# Design review: a minibinder against a glutaredoxin domain-containing protein

The target was a glutaredoxin domain-containing protein from Bacillaceae.

Target sequence: MSQQRVVVYTSDHCTHCKKVLSKLTEWEIDYKEKNITQDKSYFKELQKQKVYGTPATFIDDDKVLGYQERSLKRALGIQDAGRFQNADTIHFS

Starting binder sequence: SNNLSDDEQYQLKWRLAKRIARREARRKGLSLDEMVSVFLREFVRMLRPVYHFDAEMIREMIKFIKRELLNQ

This is the structural model for those sequences.
Amino acid sequence: MSQQRVVVYTSDHCTHCKKVLSKLTEWEIDYKEKNITQDKSYFKELQKQKVYGTPATFIDDDKVLGYQERSLKRALGIQDAGRFQNADTIHFS
Amino acid sequence: SNNLSDDEQYQLKWRLAKRIARREARRKGLSLDEMVSVFLREFVRMLRPVYHFDAEMIREMIKFIKRELLNQ
Repeated sequence: MSQQRVVVYTSDHCTHCKKVLSKLTEWEIDYKEKNITQDKSYFKELQKQKVYGTPATFIDDDKVLGYQERSLKRALGIQDAGRFQNADTIHFS
Repeated sequence: SNNLSDDEQYQLKWRLAKRIARREARRKGLSLDEMVSVFLREFVRMLRPVYHFDAEMIREMIKFIKRELLNQ
């Protein structure tokens, strides 16, 4: 079975980054943090993707740019039990 | 409303900010540096709700956007 890989690019003094990491911890998701303030090679990685801000969360082949909880849940496959009947996320466009 | 991935939305906002900067430059005869300032104002404003930008990030963004604005 494949194992999900989660990498979060962060920076110092980044409130949105703290929110992402807090949610990943709350959801019990293992992740690797790459702080671009502390290691500029990580910033070079982001620049190759034309990304100049944090947080940036890479989940296998998906990426979530910025703190966007619904997008994080979707990319991670996290579902609220008993909520599919409301169809806010899975409703027909 | 958003059928685009987060990355696609990010790139769309980049292009929108660039388009706004070019339009203002045409209207007002802006220099390259003034055009870059318009781009940063618009792009950062659109991304601030979910993103963090520091001075180094802005400096690297400036280097890249200057090349794009020159290559109309």

All structures and effects described here came from a structure prediction model, and binding was never measured.

## 1. D7A/V50K

The binder mutations D7A/V50K had a negative predicted effect relative to the starting design, which remained the baseline. In helix 1, A7 still touched target K63 but gave up the aspartate's salt bridge to it and the contact with target L65. The loop lysine kept a backbone hydrogen bond to target Y67, while its packing shifted from target G66 and Y67 to Q68. Binder R48 also lost its backbone hydrogen bond to target H16. Either mutation could have been responsible.

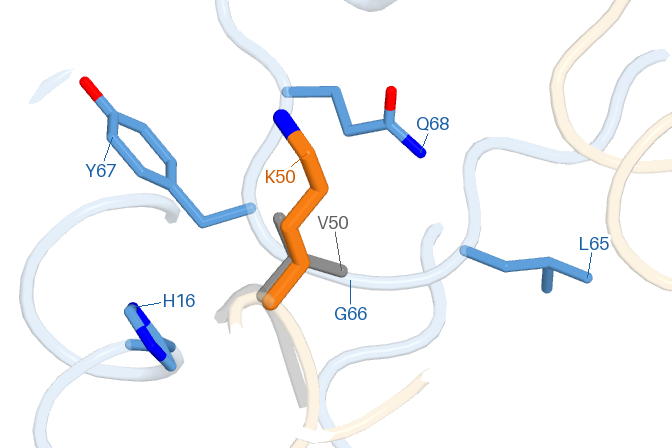
V50K near target G66, Y67 and Q68, with the old side chain in gray, the new one in orange and target residues in blue. Throughout, dashed lines are the polar contacts of just the one model drawn; the text follows the consensus of the predictions, so the two can differ.

## 2. W14Y

W14Y was neutral in the prediction and was not kept. The helix 1 tryptophan had rested against target Y52, whereas the smaller tyrosine found no consistent partner. Binder D6 also lost contact with target V64. Neither contact appeared to contribute much in this setting.

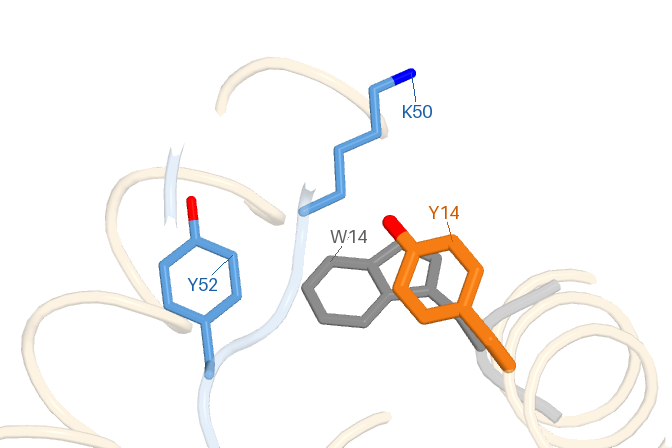
W14Y beside target K50 and Y52.

## 3. D6N/F53K

For D6N/F53K, the predicted effect was strongly negative, and the baseline stood. Binder D6 had touched target V64 and hydrogen-bonded to Q68 and S71, while binder F53 had lain against target Y52 and G53. The model could not place this candidate reliably, leaving no new contacts to interpret. Putting a charge where an aromatic ring had packed was a plausible cause, though D6N may have contributed.

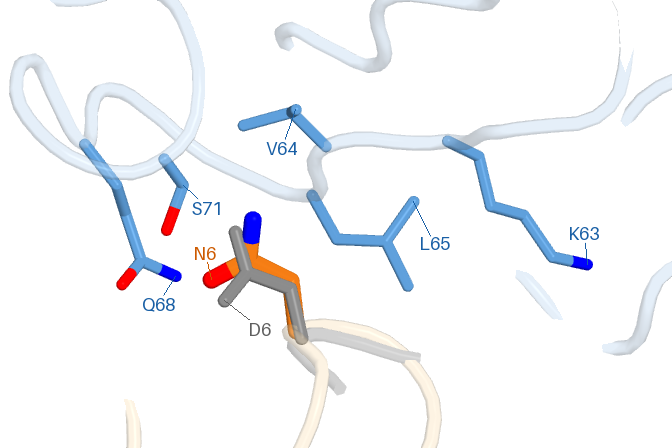
D6N, with the candidate laid onto the baseline's pose, near target V64, Q68 and S71.

## 4. E56R/E68R

Two charge reversals in helix 3, E56R/E68R, gave a negative predicted effect and were dropped. R56 stayed against target F43 and hydrogen-bonded to the backbone of target I36, but the glutamate's salt bridge to target K40 was gone. Binder position 68, previously without a regular partner, now held a positive charge near target K50. Both changes suggested a poor electrostatic match with these lysines.

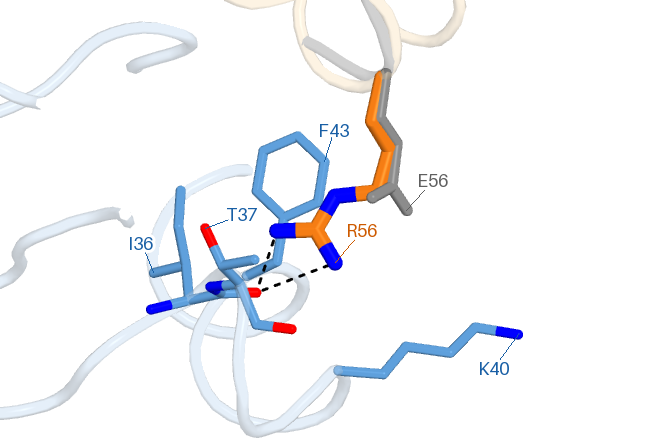
E56R with target I36, K40 and F43.

## 5. W14D/E60H

The candidate carrying W14D/E60H showed a large negative predicted effect and was set aside. In the baseline, binder W14 and E60 both met target Y52, and E60 also reached target F43 and Q47. No dependable binding mode emerged for the candidate. Disturbing two neighbors of target Y52 together may have been costly, but their shares could not be separated.

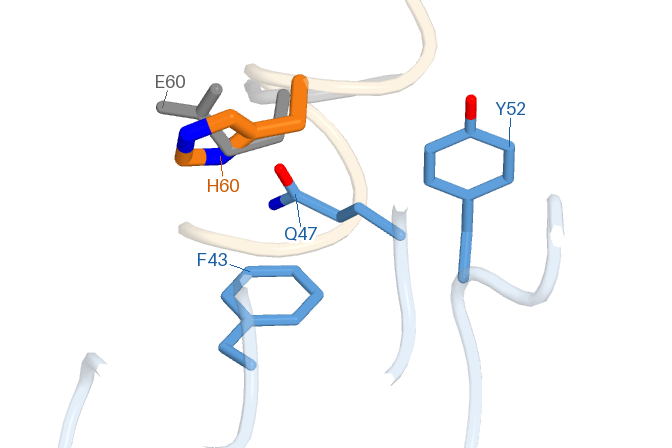
E60H alongside target F43, Q47 and Y52.

## 6. Y51M/M61L

The candidate carrying Y51M/M61L showed a large positive predicted effect and became the baseline. In the binder loop, Y51 had contacted target G53, L65 and G66, whereas M51 lay against target G53 and T54. In helix 3, L61 preserved the methionine's contact with target Y52.

A flexible methionine may have fitted the target's loop backbone better than a rigid ring, and leucine may have offered target Y52 a less mobile nonpolar surface. Neither mutation was tried alone, so the credit belonged to the pair.

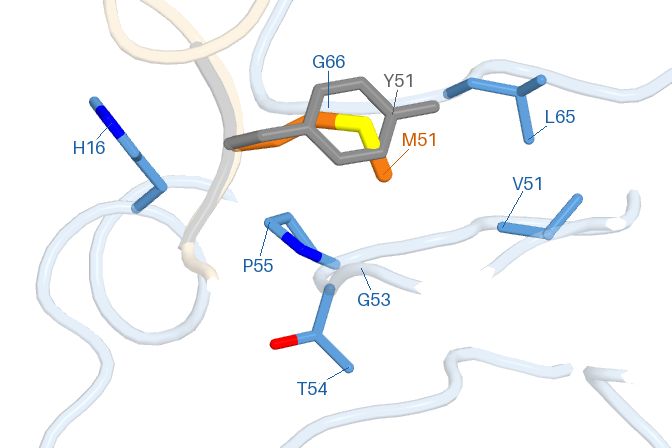
Y51M among target G53, T54, L65 and G66.

## 7. D6S

On its own, D6S had a positive predicted effect and was carried forward. This helix 1 position retained its contact with target V64 and its hydrogen bond to target Q68, but exchanged the bond to target S71 for one to the backbone of target L65. A short, uncharged hydroxyl probably suited close approach to the target strand better than a carboxylate, which is costlier to strip of water.

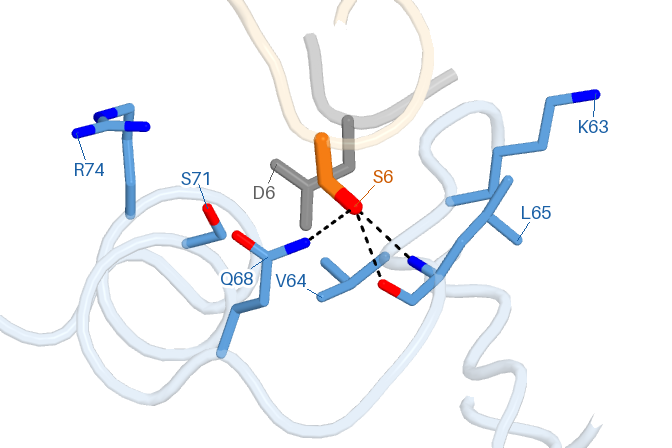
D6S next to target V64, L65, Q68 and S71.

## 8. D7E/H52Y

The prediction was essentially unchanged by D7E/H52Y, so neither mutation was kept. In this baseline, binder D7 touched only target K63; the longer glutamate added a salt bridge to it and reached target L65. The new loop tyrosine preserved the histidine's contact with target C14 and backbone hydrogen bond with target T54, and also met target H13. The added contacts brought no evident net benefit.

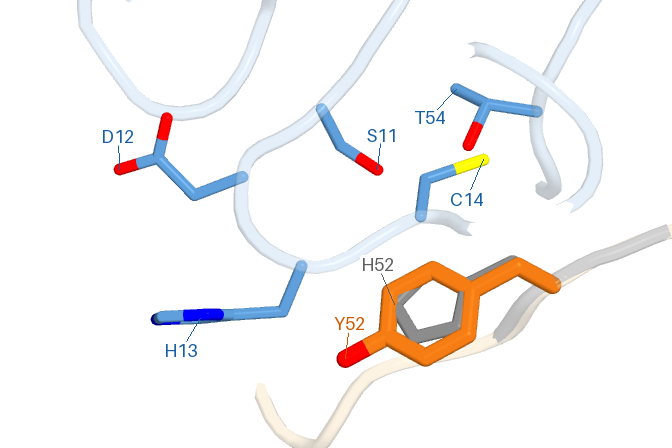
Binder H52Y near target H13, C14 and T54.

## 9. F53L/M57E

A negative predicted effect followed from F53L/M57E, and the baseline was retained. Binder L53 met target Y52 and G53 as the phenylalanine had. E57 stayed against target I36, F43 and G53 and hydrogen-bonded to the G53 backbone, but no longer reached target Y52. Elsewhere, binder W14 picked up target Y52, and binder S6 lost its bond to target Q68. A carboxylate among nonpolar side chains may have cost more than its hydrogen bond repaid, although the smaller L53 could also have mattered.

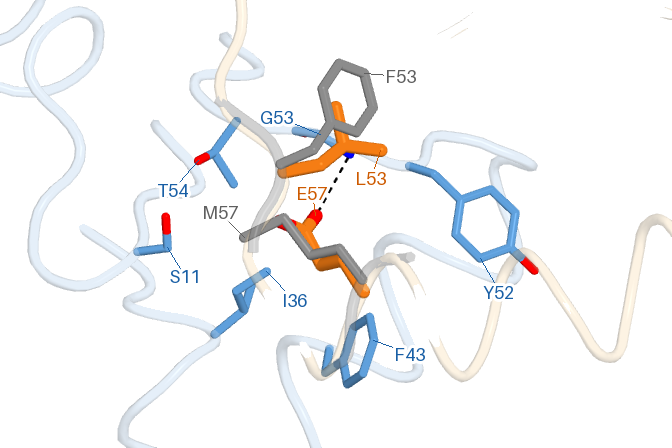
M57E and F53L with target I36, F43, Y52 and G53.

## 10. D7A/R48E

D7A/R48E came out neutral and was not adopted. A7 still touched target K63, though binder S6 lost its bond to target Q68. At the end of helix 2, E48 maintained the hydrogen bond to target H16, which used the binder backbone and so could survive a charge reversal. The tolerance of D7A here pointed toward V50K as the liability in candidate 1, although the baseline and accompanying mutation differed.

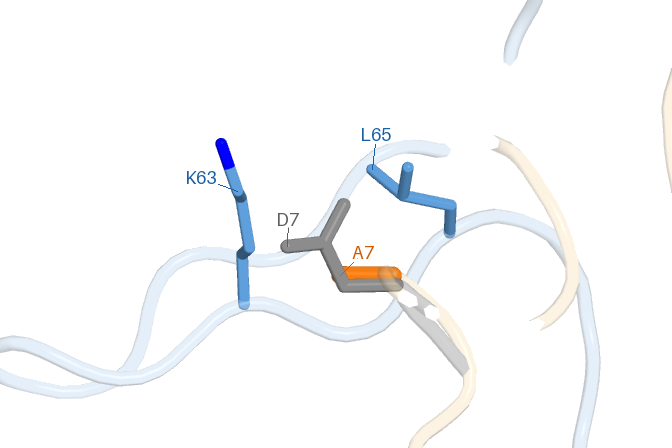
D7A beside target K63 and L65.

## 11. E56Q/E60D

With E56Q/E60D, the predicted effect was negligible and the baseline stayed. Q56 remained against target F43 without the salt bridge to target K40. The shorter D60 still met target F43 and Y52 and now hydrogen-bonded to target Q47. The salt bridge therefore looked dispensable, unless the new bond compensated, hinting that added positive charge had been the greater problem in candidate 4.

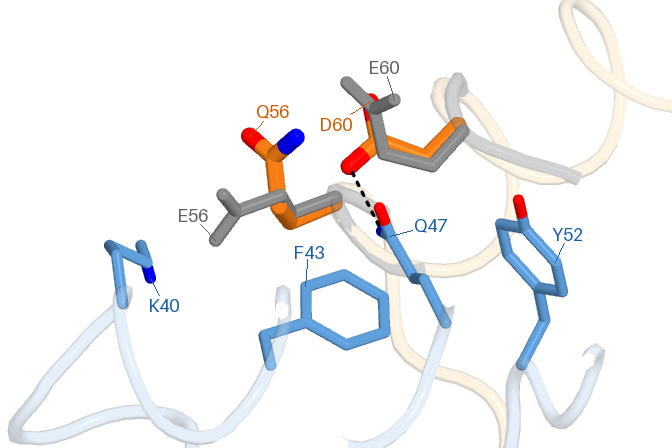
E60D and E56Q near target K40, F43, Q47 and Y52.

## 12. M35Y/V50N

M35Y/V50N made no appreciable difference to the prediction and was left behind. Binder position 35, in helix 2, had no persistent target contact with either side chain. N50 lost the valine's contact with target Q68 but held the packing against target G66 and Y67 and the backbone bond to Y67. The lysine in candidate 1 had lost that packing, which might explain why the two polar replacements fared differently.

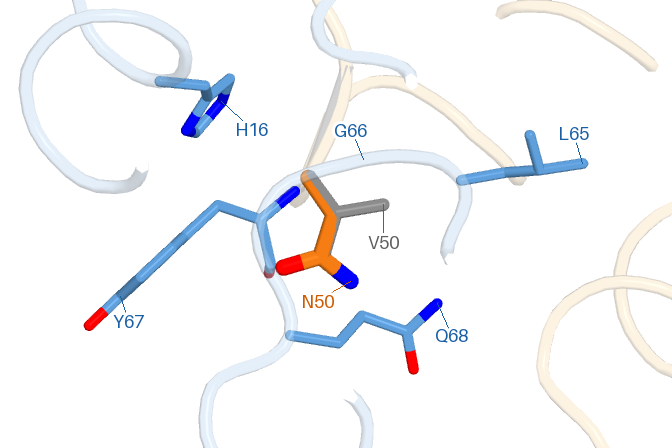
V50N alongside target G66, Y67 and Q68.

## 13. M57V/L61V

The predicted effect of M57V/L61V was negative, and both mutations were discarded. V57 touched target F43 and Y52 but fell short of I36 and G53, while V61 still met target Y52. Binder D7 gained contact with target L65, but hydrogen bonds were lost from binder S6 to target Q68 and from binder Y10 to the target K50 backbone. Valine's short reach and modest helix propensity could both have made it a poor fit for helix 3.

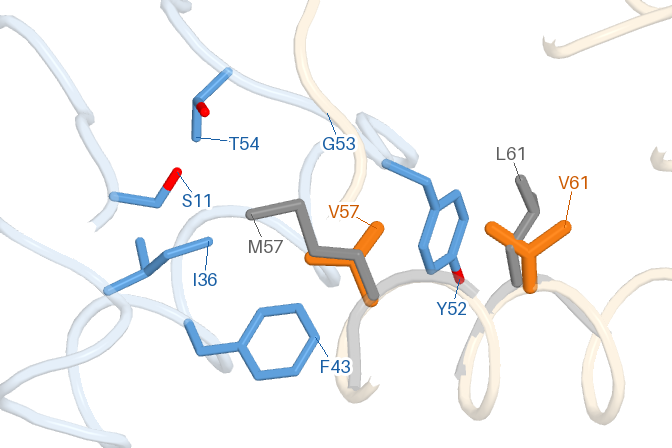
M57V and L61V among target I36, F43, Y52 and G53.

## 14. Q11E

The single mutation Q11E was predicted to be neutral, leaving the baseline in place. Neither side chain at this helix 1 position engaged the target consistently, so the extra negative charge apparently had little to act on.

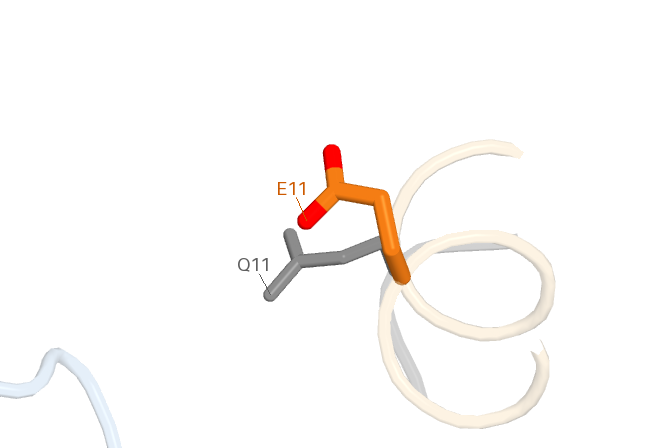
Q11E, with no target residue close enough to be drawn.

## 15. M51H/E60L

M51H/E60L produced a strongly negative predicted effect and was rejected. Binder M51 had lain against target G53 and T54, and binder E60 against target F43, Q47 and Y52. The candidate's placement was too uncertain to show what replaced those contacts. A rigid, polar histidine may have fitted the methionine's site badly, or leucine may have lacked the polarity that glutamate and aspartate offered near target Q47.

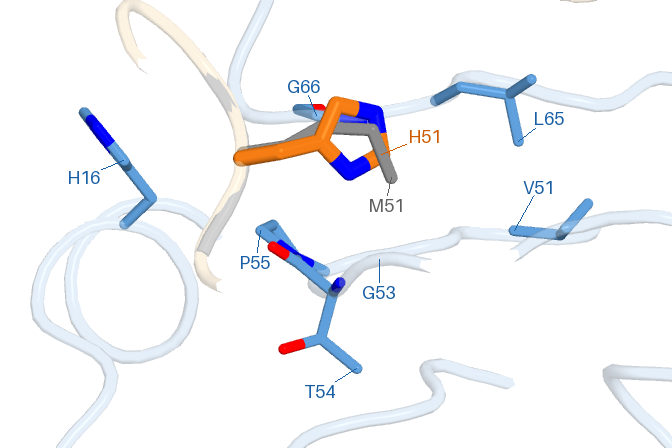
M51H with target G53, T54 and L65.

## 16. F53Y/L61P

For F53Y/L61P, the predicted effect was large and negative, so the baseline held. Binder Y53 still contacted target Y52 and G53, and P61 still touched target Y52, which binder W14 now reached too. The losses lay elsewhere: binder E56 left target F43, binder M57 left target Y52, and binder S6 lost its bond to target Q68. Proline cannot donate a helical backbone hydrogen bond, so distortion of helix 3 was a reasonable inference, though the added hydroxyl on Y53 could not be cleared.

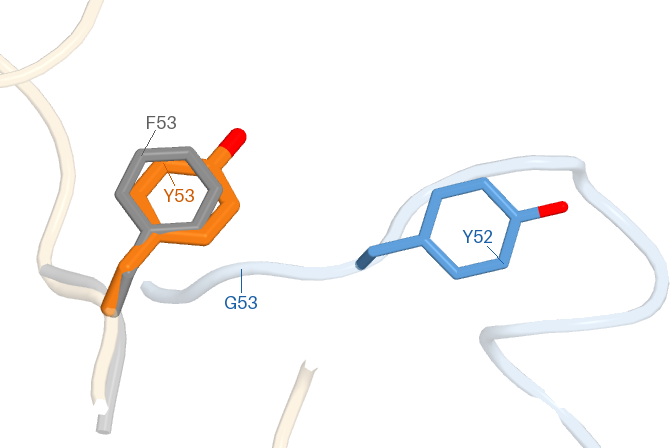
F53Y beside target Y52 and G53.

## 17. P49S/H52E

The loop mutations P49S/H52E were neutral overall and were not retained. S49 kept the backbone hydrogen bond to target H16. E52 preserved the contact with target C14 and the backbone bond with target T54, adding packing and a hydrogen bond to target H16. Binder Y10 and W14 also gained contacts with target V51 and Y52, respectively. As in candidate 8, binder position 52 seemed to depend more on its backbone than its side chain.

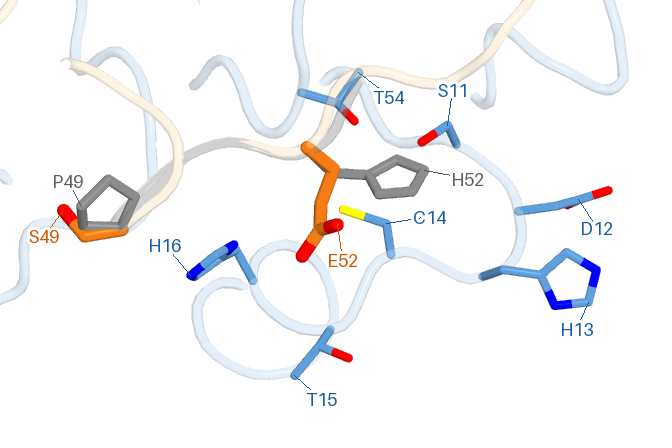
H52E and P49S near target C14, H16 and T54.

## 18. D7V/I62K

D7V/I62K had a positive predicted effect, and both mutations entered the baseline. V7 contacted target L65 as well as K63, while binder position 62 made no lasting target contact before or after. Binder S6 gained packing against target L65 and a hydrogen bond to the target K63 backbone, and binder Q9 took over its bond to target Q68. Binder M51 lost contact with target T54. A branched nonpolar side chain may have seated helix 1 better on the target strand, but an indirect contribution from I62K remained possible.

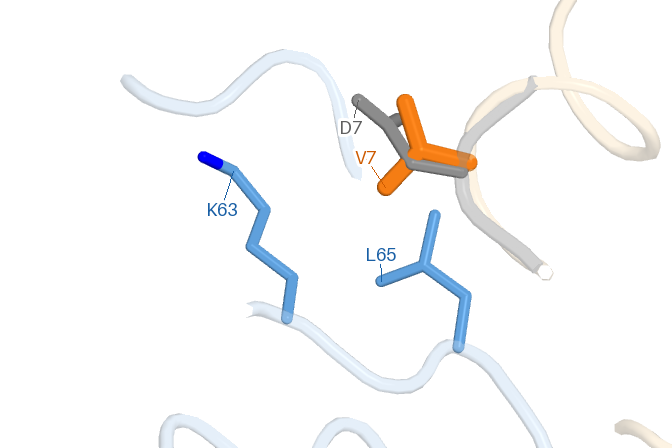
D7V next to target K63 and L65.

## The best design and what the predictions favored

The best design was candidate 18, which carried D6S/D7V/Y51M/M61L/I62K. Its predicted effect relative to the start was strongly positive, and its interface was modelled with confidence.

Final binder sequence: SNNLSSVEQYQLKWRLAKRIARREARRKGLSLDEMVSVFLREFVRMLRPVMHFDAEMIRELKKFIKRELLNQ

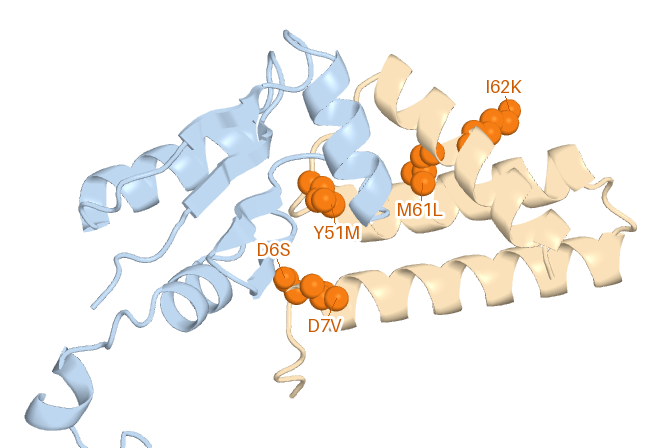
The whole final complex, with the target in pale blue, the binder in pale orange and side chains that differ from the start as orange spheres.

Along the target's K63–L65 strand, the predictions favored a small hydrogen-bonding serine at binder position 6, the only gain isolated to a single mutation. Valine at position 7 was favored together with I62K, and a salt bridge to target K63 appeared unnecessary. Binder Y10, never varied, bonded to the backbone of target K50 and Y52.

In the binder loop, positions 50 and 52 supplied backbone hydrogen bonds to target Y67 and T54 and accepted some quite different side chains. The preferred residues at positions 51 and 53 were nonpolar: a flexible methionine, introduced together with L61, and a phenylalanine.

Around target I36, F43 and Y52, the predictions favored a helix presenting a long nonpolar methionine at position 57, leucine at 61 and an acidic residue at 60, with glutamate or glutamine at 56. The unvaried binder F64 also lay against target Y52.

The changes to avoid all came from paired mutations, so each remained a suspect only. The predictions favored keeping lysine out of binder position 50, histidine out of 51, charge out of 53 and 57, and histidine or leucine out of 60. They also favored a helix 3 with no arginines facing target K40 and K50, no valine pair at positions 57 and 61, and no proline at 61.